# A Tryptophan, a Phenylalanine and an Acidic Rim: Designing a Binder for a TlpA Family Protein

The surface we wanted to cover was a mixed one. At its middle stood a tryptophan, next to a cysteine and two prolines. On one side lay a rim of aspartates, on another a greasy patch of leucine and isoleucine, and further along a loop carrying a phenylalanine between an arginine and a small alanine-leucine stretch. The target was a TlpA disulfide reductase family protein from *Sulfuriflexus*, a family known for a thioredoxin-like fold with a redox-active cysteine pair.

Every structure and every outcome described here was computed by a model; none was measured at the bench.

Target sequence: MNKFGIIGLGLAAFLLTACGDDKTNTETENVKVRTVVSTSVIGSQRPGFALPDTSGSEHNIGEWDGKVLVINFWATWCPPCRKEMPAFIELQDKFADQGLQFIGVAIDDADKVKDFMDTYGVNYPMLLGDLAAIEVGKQYGNRFGALPYTVIVDREGKIAFTRRGELEKHEAETEIKKLL

The binder was a minibinder of 65 residues, built from helices.

Starting binder sequence: DDFIDELKKYKSKAAKRMIETYGGYKKYKDDPDVSEEDKEFLKETYEKRKKYYKENKEYYKNKKQ

Predicted starting complex, target first:
């Protein structure tokens, strides 16, 4: 068997450490790959997903590769989610030509979301889901499933920022500008 | 008493969404692996959802939604 003694894992916190002539991952006592850290998705590649938009057309998140993405998990019945929207609309308009793309993922019914988009003048793609969208949110780091939840993805597809709860315009703009 | 237990009695999509998105404070409040900061966030989220539910009970009972 090819047992590279390469450590790795548990992440950058520690030194290289030694591997003995050990078997693989089950009994090596010199490698603490099972260090449980409070896992952050920051720095990891964004998960893939596909969800329908309000017209029923399916979209794959990879359609927006190369842009700075702001993915917002929300619902019309979620008051702090609604409070964020005017700011997000302004930021989309301000930075679209520089490669910013907001994408909404609504845990809600299509007709409710369409009505909201018409009322607020939402200017970015809106994807829909129920339990599948909640699961996508968890893959993006939303441990508790609470809304709103916002993720900013850099142009290489790495998650750069997450926010549970309301994201203020100033903070959103600051984080977006870091990645444009 | 507990609005999550009431929601579990309904079959509507709205009830299921609330159950899956309130953050799980009832589940995590005594979990030693959850930080106090996270517990406080979850408590605030729970209280806001409880208020919204009380103000909108018909929406959650309505099977058409």
């Amino acid at each position: 068997m090819n047992k590279f003694g390469i450590i790795g894992l548990g992440l950058a916190a520690f030194l290289l450490t030694a591997c003995g002539d050990d078997k693989t991952n089950t009994e090596t006592e010199n490698v603490k790959v099972r260090t449980v850290v409070s896992t952050s998705v920051i720095g990891s590649q964004r998960p893939g997903f596909a969800l329908p938009d309000t017209s029923g057309s399916e979209h794959n998140i990879g359609e927006w590769d190369g842009k700075v993405l702001v993915i917002n998990f929300w619902a019309t019945w979620c008051p702090p989610c609604r409070k964020e929207m005017p700011a997000f609309i302004e930021l989309q308009d301000k930075f679209a030509d520089q490669g910013l793309q907001f994408i909404g993922v609504a845990i809600d019914d299509a007709d409710k979301v369409k009505d909201f988009m018409d009322t607020y003048g939402v200017n970015y793609p809106m994807l829909l889901g129920d339990l599948a969208a909640i699961e996508v949110g968890k893959q993006y780091g939303n441990r508790f499933g609470a809304l709103p939840y916002t993720v900013i993805v850099d142009r290489e597809g790495k998650i750069a920022f997450t926010r549970r709860g309301e994201l203020e315009k100033h903070e959103a703009e600051t984080e977006i500008k870091k990645l444009l | 008493d507990d609005f999550i237990d009431e929601l579990k009695k309904y079959k509507s999509k709205a009830a299921k969404r609330m159950i899956e998105t309130y953050g799980g404070y009832k589940k995590y409040k005594d979990d030693p692996d959850v930080s106090e900061e996270d517990k406080e966030f979850l408590k605030e989220t729970y209280e806001k959802r409880k208020k919204y539910y009380k103000e909108n009970k018909e929406y959650y009972k309505n099977k058409k939604q």

Two binder helices did most of the predicted work. On helix 2, Arg17 packed on the target's Trp77, Ile107 and Asp108 and formed salt bridges with Asp108, Asp109 and Asp130. Glu20 lay on Leu131 and Ile134, Thr21 on Trp77, Ile134 and Leu147, and Tyr28 on Phe144. On helix 3, Asp38 made salt bridges with the target's Arg143 and Arg164, Phe41 packed on Ala146 and Arg164, Leu42 on Phe144, and Tyr52 on Trp77 and Pro79.

Each variant was built on the parent sequence, meaning the best design so far. A variant that came out ahead became the new parent.

## The Phe144 loop and the acidic rim

The first variant carried Glu20His/Leu42Val. It came out behind in the prediction, by a plain margin, and the parent sequence stayed. Before the swaps, the binder's Glu20 packed on the target's Leu131 and Ile134, and Leu42 on Phe144. Afterward the model settled on no reliable placement, so no new contacts could be read. Valine is smaller than leucine and may have covered Phe144 less well, but the two swaps were not separated.

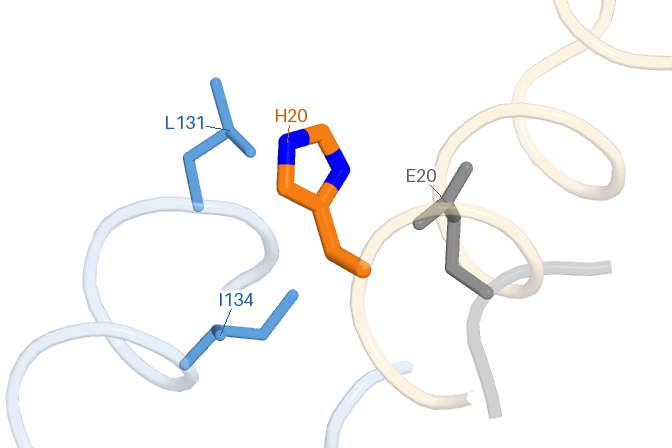
Close-up of Glu20His beside the target's Leu131 and Ile134, with the old side chain in gray, the new one in orange and the target's residues in blue. In every panel, a dashed line is a polar contact in that particular model; the text follows the consensus of the predictions, so the two can differ.

Next came Phe41Asn/Thr45Phe, two positions one helical turn apart on helix 3. This variant fell far behind in the prediction, and the parent was kept. Phe41 had packed on the target's Ala146 and Arg164, while Thr45 only grazed Ala146. With the swaps, the predicted complex lost its definition. A likely reason is that asparagine, small and polar, could not replace the broad nonpolar face of Phe41.

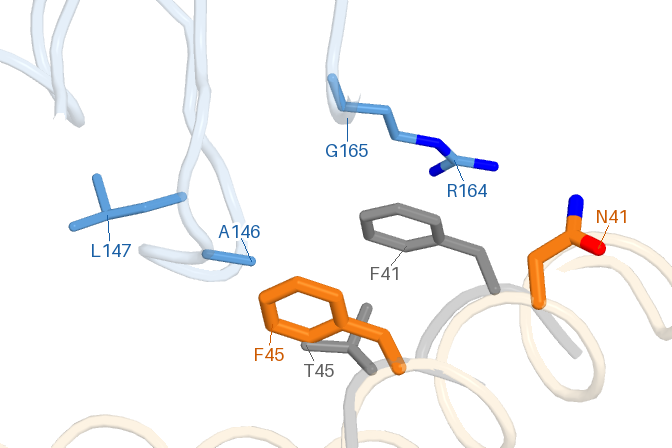
Close-up of Thr45Phe and Phe41Asn, laid onto the earlier design's pose, near the target's Ala146, Leu147, Arg164 and Gly165.

The third variant paired Arg17Lys/Leu42Gln. It too came out far behind, and nothing was carried forward. Arg17 had both packed on Trp77 and paired with the aspartates, and Leu42 had covered Phe144; neither new side chain could be placed with confidence. Lysine keeps the positive charge, so charge alone probably wasn't what Arg17 supplied. Glutamine's polarity at 42 may have hurt as well.

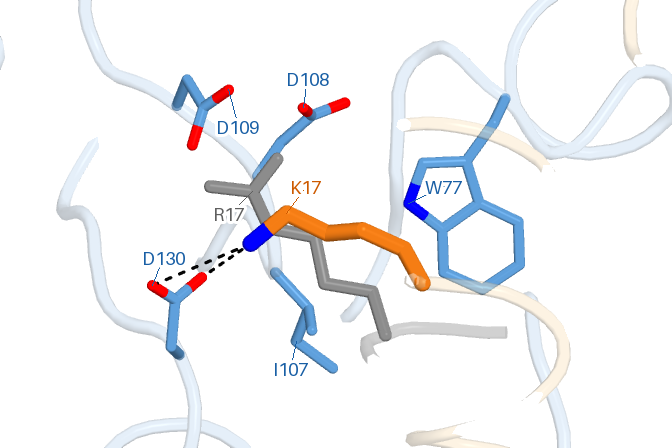
Close-up of Arg17Lys facing the target's Trp77, Ile107, Asp108, Asp109 and Asp130.

Arg17Asn/Asp38Trp then changed a charged residue on each helix. The computed result was again far behind, and the parent sequence stood. The binder's Arg17 had faced the target's aspartates, and its Asp38 had faced Arg143 and Arg164 while packing on Phe144. Both swaps removed a charge that had an opposite partner, which probably explains much of the loss, though no dependable pose remained to show it.

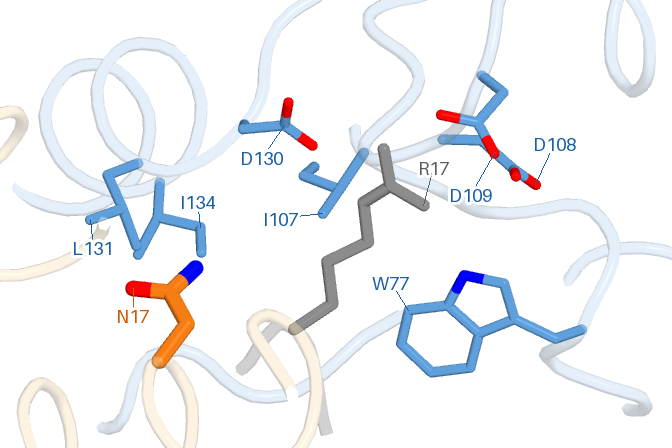
Close-up of Arg17Asn, laid onto the earlier design's pose, among the target's Trp77, Ile107, Asp108, Asp109, Asp130, Leu131 and Ile134.

## Around Trp77 and Leu147

The following variant carried Ala14Gly/Thr21Val, both on helix 2. It came out ahead in the prediction, by a plain margin, and became the new parent sequence. Position 14 had no steady target contact before or after. Val21 kept Trp77 and Leu147, exchanging Ile134 for Ala146. Nearby, the binder's Tyr22 now packed on Trp77 and Ala146, and its side chain hydrogen-bonded to the backbone of Leu147; Tyr52 let go of Trp77. Valine's nonpolar side chain plausibly suited these neighbors better than threonine's hydroxyl, but the share owed to Gly14 is unknown.

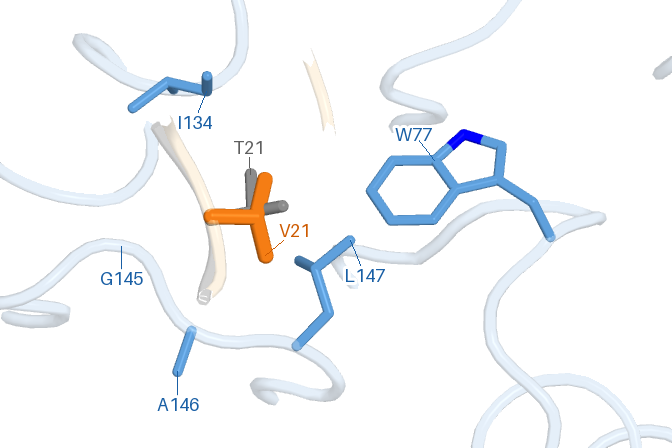
Close-up of Thr21Val near the target's Trp77, Ile134, Gly145, Ala146 and Leu147.

On that parent, Glu36Asp/Arg49Gln was tried. It came out behind, and neither swap was kept. Position 36 touched nothing steadily in either case. Gln49 stayed on the target's Pro80, as Arg49 had, and its side chain gained a hydrogen bond to the backbone of Leu147. But the whole pose shifted: Arg17 lost its packing on Trp77 and its salt bridge with Asp130, and Lys13 lost one with Asp109. Weaker charge pairing at the acidic rim may account for the drop, despite new contacts from Met18 and Tyr60 to Trp77.

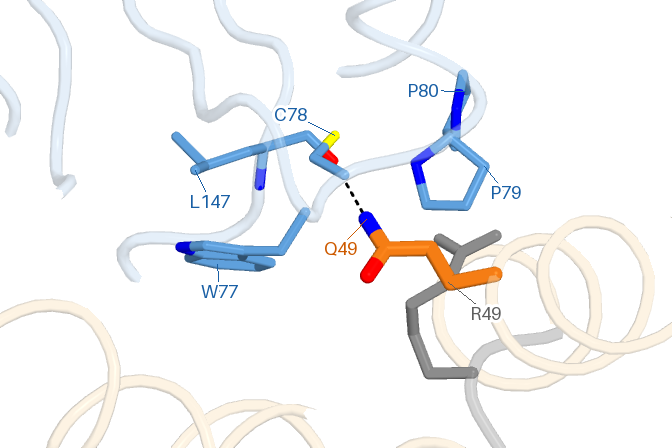
Close-up of Arg49Gln near the target's Trp77, Cys78, Pro79, Pro80 and Leu147.

## Along both helices, from Asp108 to Arg164

Arg17His/Tyr28His put histidine at two contact positions on helix 2. The variant landed far behind in the prediction, and the parent remained. Arg17 had held the aspartates and Trp77; Tyr28 had packed on Phe144. No trustworthy arrangement replaced them. Histidine is mostly uncharged at neutral pH, so it was probably a poor stand-in for arginine beside three aspartates.

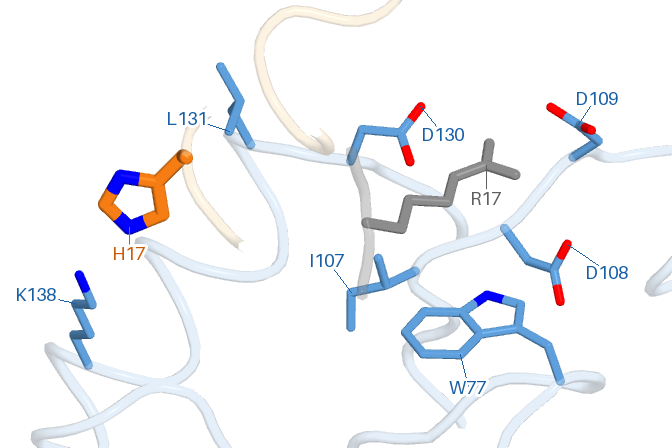
Close-up of Arg17His, laid onto the earlier design's pose, with the target's Trp77, Ile107, Asp108, Asp109, Asp130, Leu131 and Lys138.

Glu20Ala/Asp38Pro came next. It finished far behind, leaving the parent as it was. In this parent Glu20 had only light contact with the target's Ile134 and Phe144, whereas Asp38 held Arg143 and Arg164 by salt bridges. Proline carries no charge to pair with those arginines and tends to disrupt helices, a likely cause of the uncertain placement.

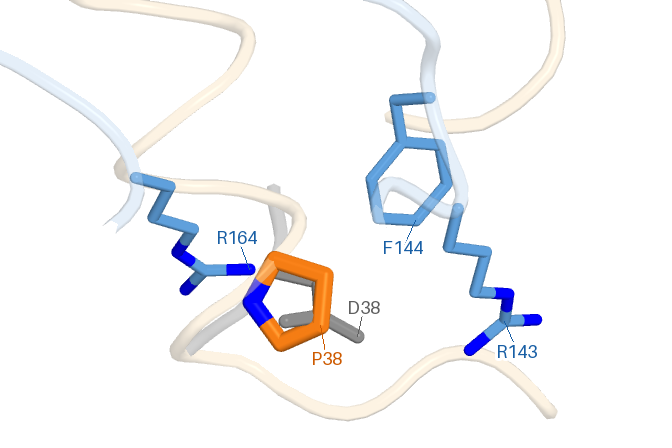
Close-up of Asp38Pro, laid onto the earlier design's pose, near the target's Arg143, Phe144 and Arg164.

In Met18Arg/Leu42Met, one swap introduced a charge and the other exchanged similar nonpolar side chains. The variant came out behind, though not by a large margin, and was dropped. Arg18 packed on the target's Trp77, which Met18 had only brushed, and Met42 still packed on Phe144. The visible loss was elsewhere: Tyr22 gave up Ala146 and Leu147, including the hydrogen bond. Perhaps the bulkier, charged Arg18 crowded its neighbor, but the contacts don't settle it.

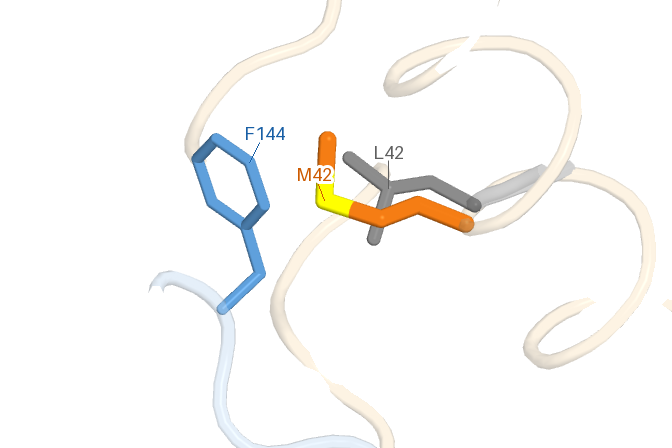
Close-up of Leu42Met at the target's Phe144.

Tyr22His/Phe41Met altered two aromatic residues at once. The result was far behind, and the parent sequence was retained. Tyr22 had packed on the target's Trp77, Ala146 and Leu147 and hydrogen-bonded to Leu147's backbone; Phe41 had covered Ala146 and Arg164. The model no longer offered a firm pose. Losing aromatic surface at both sites is the simplest explanation, with the blame impossible to divide.

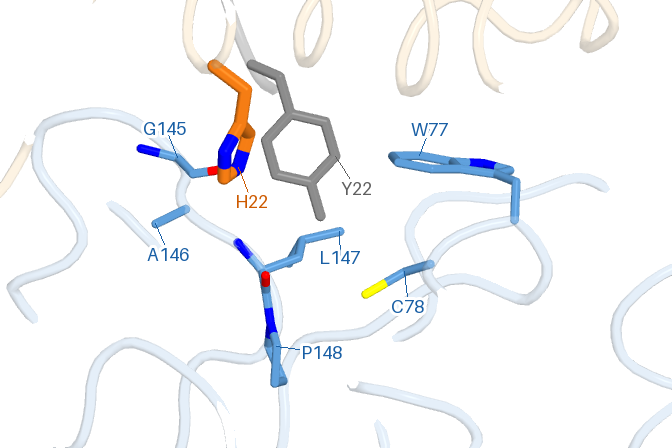
Close-up of Tyr22His near the target's Trp77, Cys78, Gly145, Ala146, Leu147 and Pro148.

Glu20Arg/Leu42Tyr followed. This one also came out far behind, so neither swap went forward. Glu20 had made only marginal contact, while Leu42 had packed on the target's Phe144. The new placement was too uncertain to interpret. Tyrosine is larger than leucine and carries a polar group, so it may not have fitted against Phe144, although Arg20 could equally have done the harm.

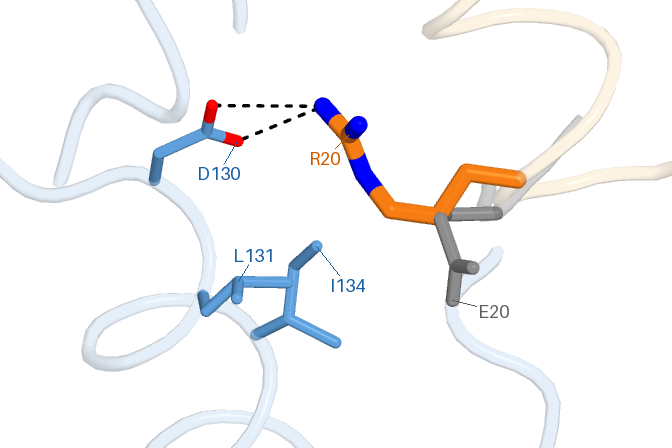
Close-up of Glu20Arg near the target's Asp130, Leu131 and Ile134.

## The proline edge beside Trp77

Lys48Glu/Arg49Gln changed two neighboring positions on helix 3. The variant came out far ahead in the prediction and became the parent sequence. Lys48 had made no steady contact, but Glu48 packed on the target's Pro80. Arg49 had packed on Pro80; Gln49's side chain instead hydrogen-bonded to the backbone of Trp77. Met18 and Tyr52 now packed on Trp77 too, and Val21 reached Ile134. Glutamine's uncharged polar group plausibly suited the exposed backbone, but the same Arg49Gln had earlier lost ground beside Glu36Asp, so its partner mattered.

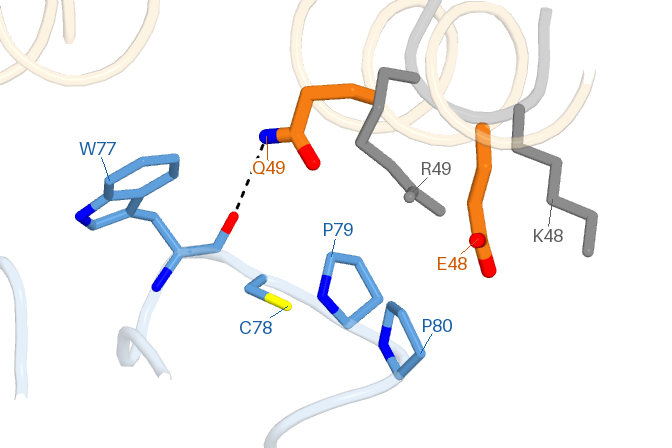
Close-up of Arg49Gln and Lys48Glu near the target's Trp77, Cys78, Pro79 and Pro80.

## The charged rims on either side

With the new parent, Arg17Gln/Glu37Tyr was tested. It came out far behind and was set aside. Gln17 still packed on the target's Trp77 and hydrogen-bonded to Trp77 and Asp130, but it lost Ile107, Asp108 and both salt bridges, with Asp109 and Asp130. Tyr37, like Glu37, merely skimmed Arg164. Glutamine has no charge to offer an acidic rim, which probably explains the fall.

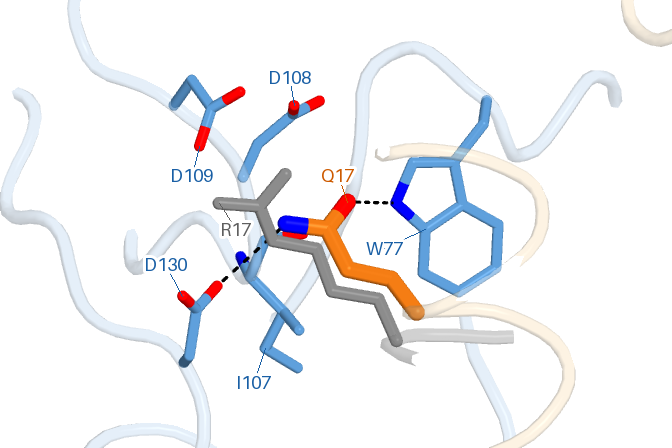
Close-up of Arg17Gln facing the target's Trp77, Ile107, Asp108, Asp109 and Asp130.

Arg17Lys/Thr45Asn returned lysine to position 17. The outcome was far behind, and the parent held. Here the pose was readable but displaced: Lys17 packed on the target's Leu131 and Ile134 and touched none of the aspartates. Asn45's side chain gained a hydrogen bond to the backbone of Leu147, yet Lys13 lost its salt bridge with Asp109 and Val21 left Trp77. Losing the charge pairing probably outweighed that one new bond.

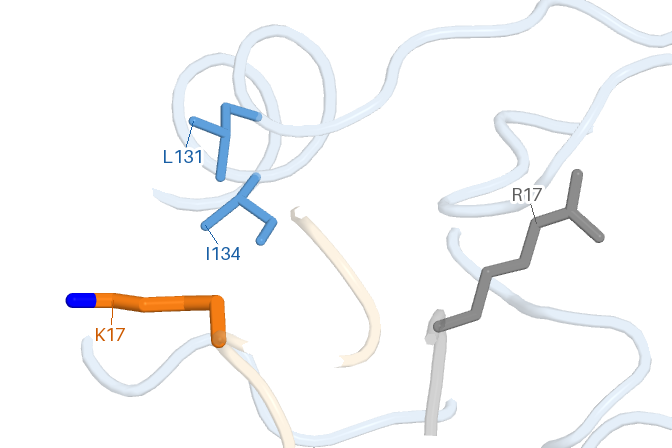
Close-up of Arg17Lys, with the old binder laid onto the new pose, near the target's Leu131 and Ile134.

Pro32Asp/Asp38Tyr moved to the other charged rim. It too came out far behind, with nothing carried forward. Pro32, in a loop, had made no steady contact, while Asp38 had paired with Arg143 and Arg164 and packed on Phe144. No clear pose emerged. Tyrosine could offer aromatic surface to Phe144 but no negative charge to the arginines, a probable weakness.

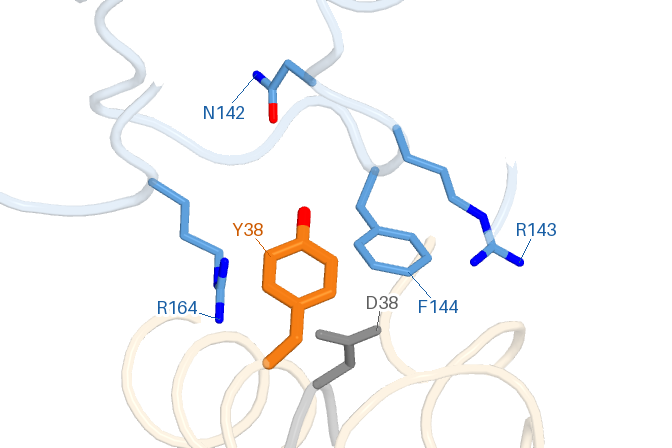
Close-up of Asp38Tyr near the target's Asn142, Arg143, Phe144 and Arg164.

## Leu131, Pro79 and the backbone of Trp77

Glu20Leu/Pro32Gly came out level with the parent in the prediction, so the parent was kept. Glu20 had packed on the target's Leu131; Leu20 packed on Ile134 instead. Gly32, like Pro32, touched nothing steadily, and Gln49 added packing on Trp77. A nonpolar side chain suits this greasy patch, so exchanging one contact for another may simply have balanced out.

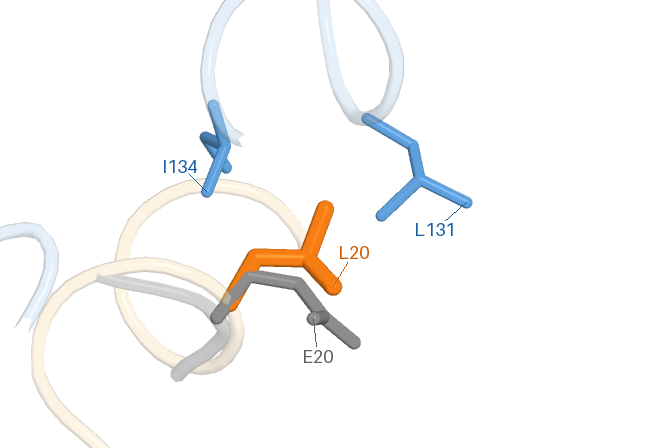
Close-up of Glu20Leu near the target's Leu131 and Ile134.

Glu20Gly/Tyr52Leu shortened one side chain and removed an aromatic ring. It came out far behind, and the parent stayed. Gly20 barely reached Ile134. Leu52 kept the target's Pro79 but lost Trp77, while Glu48 left Pro80 and Gln49 lost its hydrogen bond to Trp77's backbone. Leucine lacks the aromatic ring that tyrosine had set against Trp77, a likely part of the trouble.

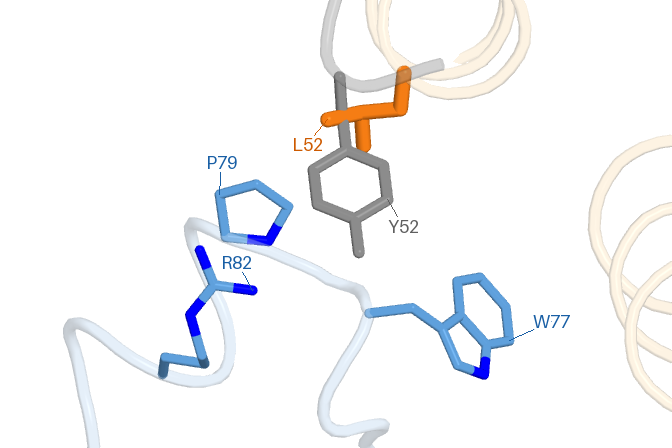
Close-up of Tyr52Leu near the target's Trp77, Pro79 and Arg82.

Gln49Thr/Gln65Glu also came out far behind, and the parent sequence was left unchanged. Thr49 packed on the target's Trp77 but no longer hydrogen-bonded to its backbone, perhaps because threonine is shorter than glutamine. Glu65 lost the faint touch Gln65 had made on Asp109 and Lys112. Lys13's salt bridge with Asp109 and Tyr22's packing on Trp77 disappeared as well.

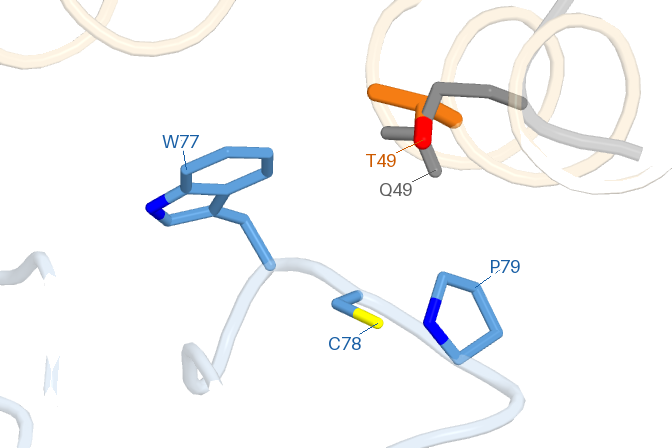
Close-up of Gln49Thr near the target's Trp77, Cys78 and Pro79.

The best design overall was therefore the parent carrying Ala14Gly, Thr21Val, Lys48Glu and Arg49Gln, predicted to be far ahead of the starting binder.

Final binder sequence: DDFIDELKKYKSKGAKRMIEVYGGYKKYKDDPDVSEEDKEFLKETYEEQKKYYKENKEYYKNKKQ

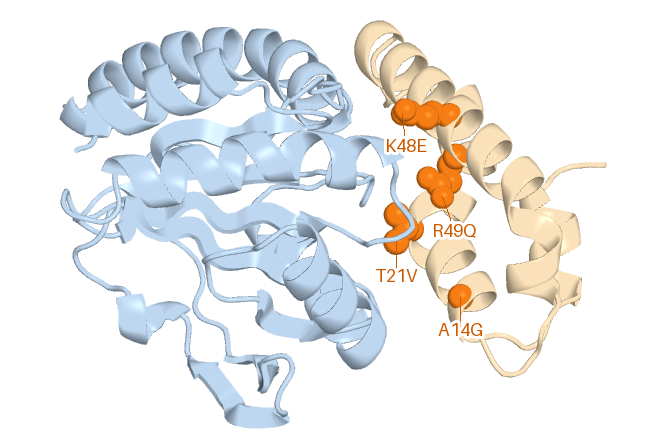
The whole final complex, with the target in pale blue, the binder in pale orange and the side chains that differ from the start as orange spheres.

## What this target wants from a binder

The predictions favored arginine at position 17, where it could pack on Trp77 and pair with the acidic rim. Lysine, asparagine, histidine and glutamine all fell far behind there, though always with a second swap. They likewise favored aspartate at 38, facing Arg143 and Arg164; tryptophan, proline and tyrosine fared badly, with the same caveat.

Around Trp77 and Leu147, they favored valine at 21 and aromatic residues at 22 and 52. Near Phe144, leucine at 42 was never bettered, even by methionine, which kept the contact. Phenylalanine at 41 looked valuable over Ala146 and Arg164. Position 20 was more forgiving: leucine, tried with Pro32Gly, matched glutamate, while histidine, alanine, arginine and glycine came in losing pairs.

Glutamate at 48 and glutamine at 49 were favored together beside the prolines and Trp77's backbone; neither was tested alone. What the predictions advise avoiding is uncharged replacements at the two charged rims, polar ones against Phe144, and any swap that costs Arg17 its hold on the aspartates. Whether the final design truly binds remains a question for experiment.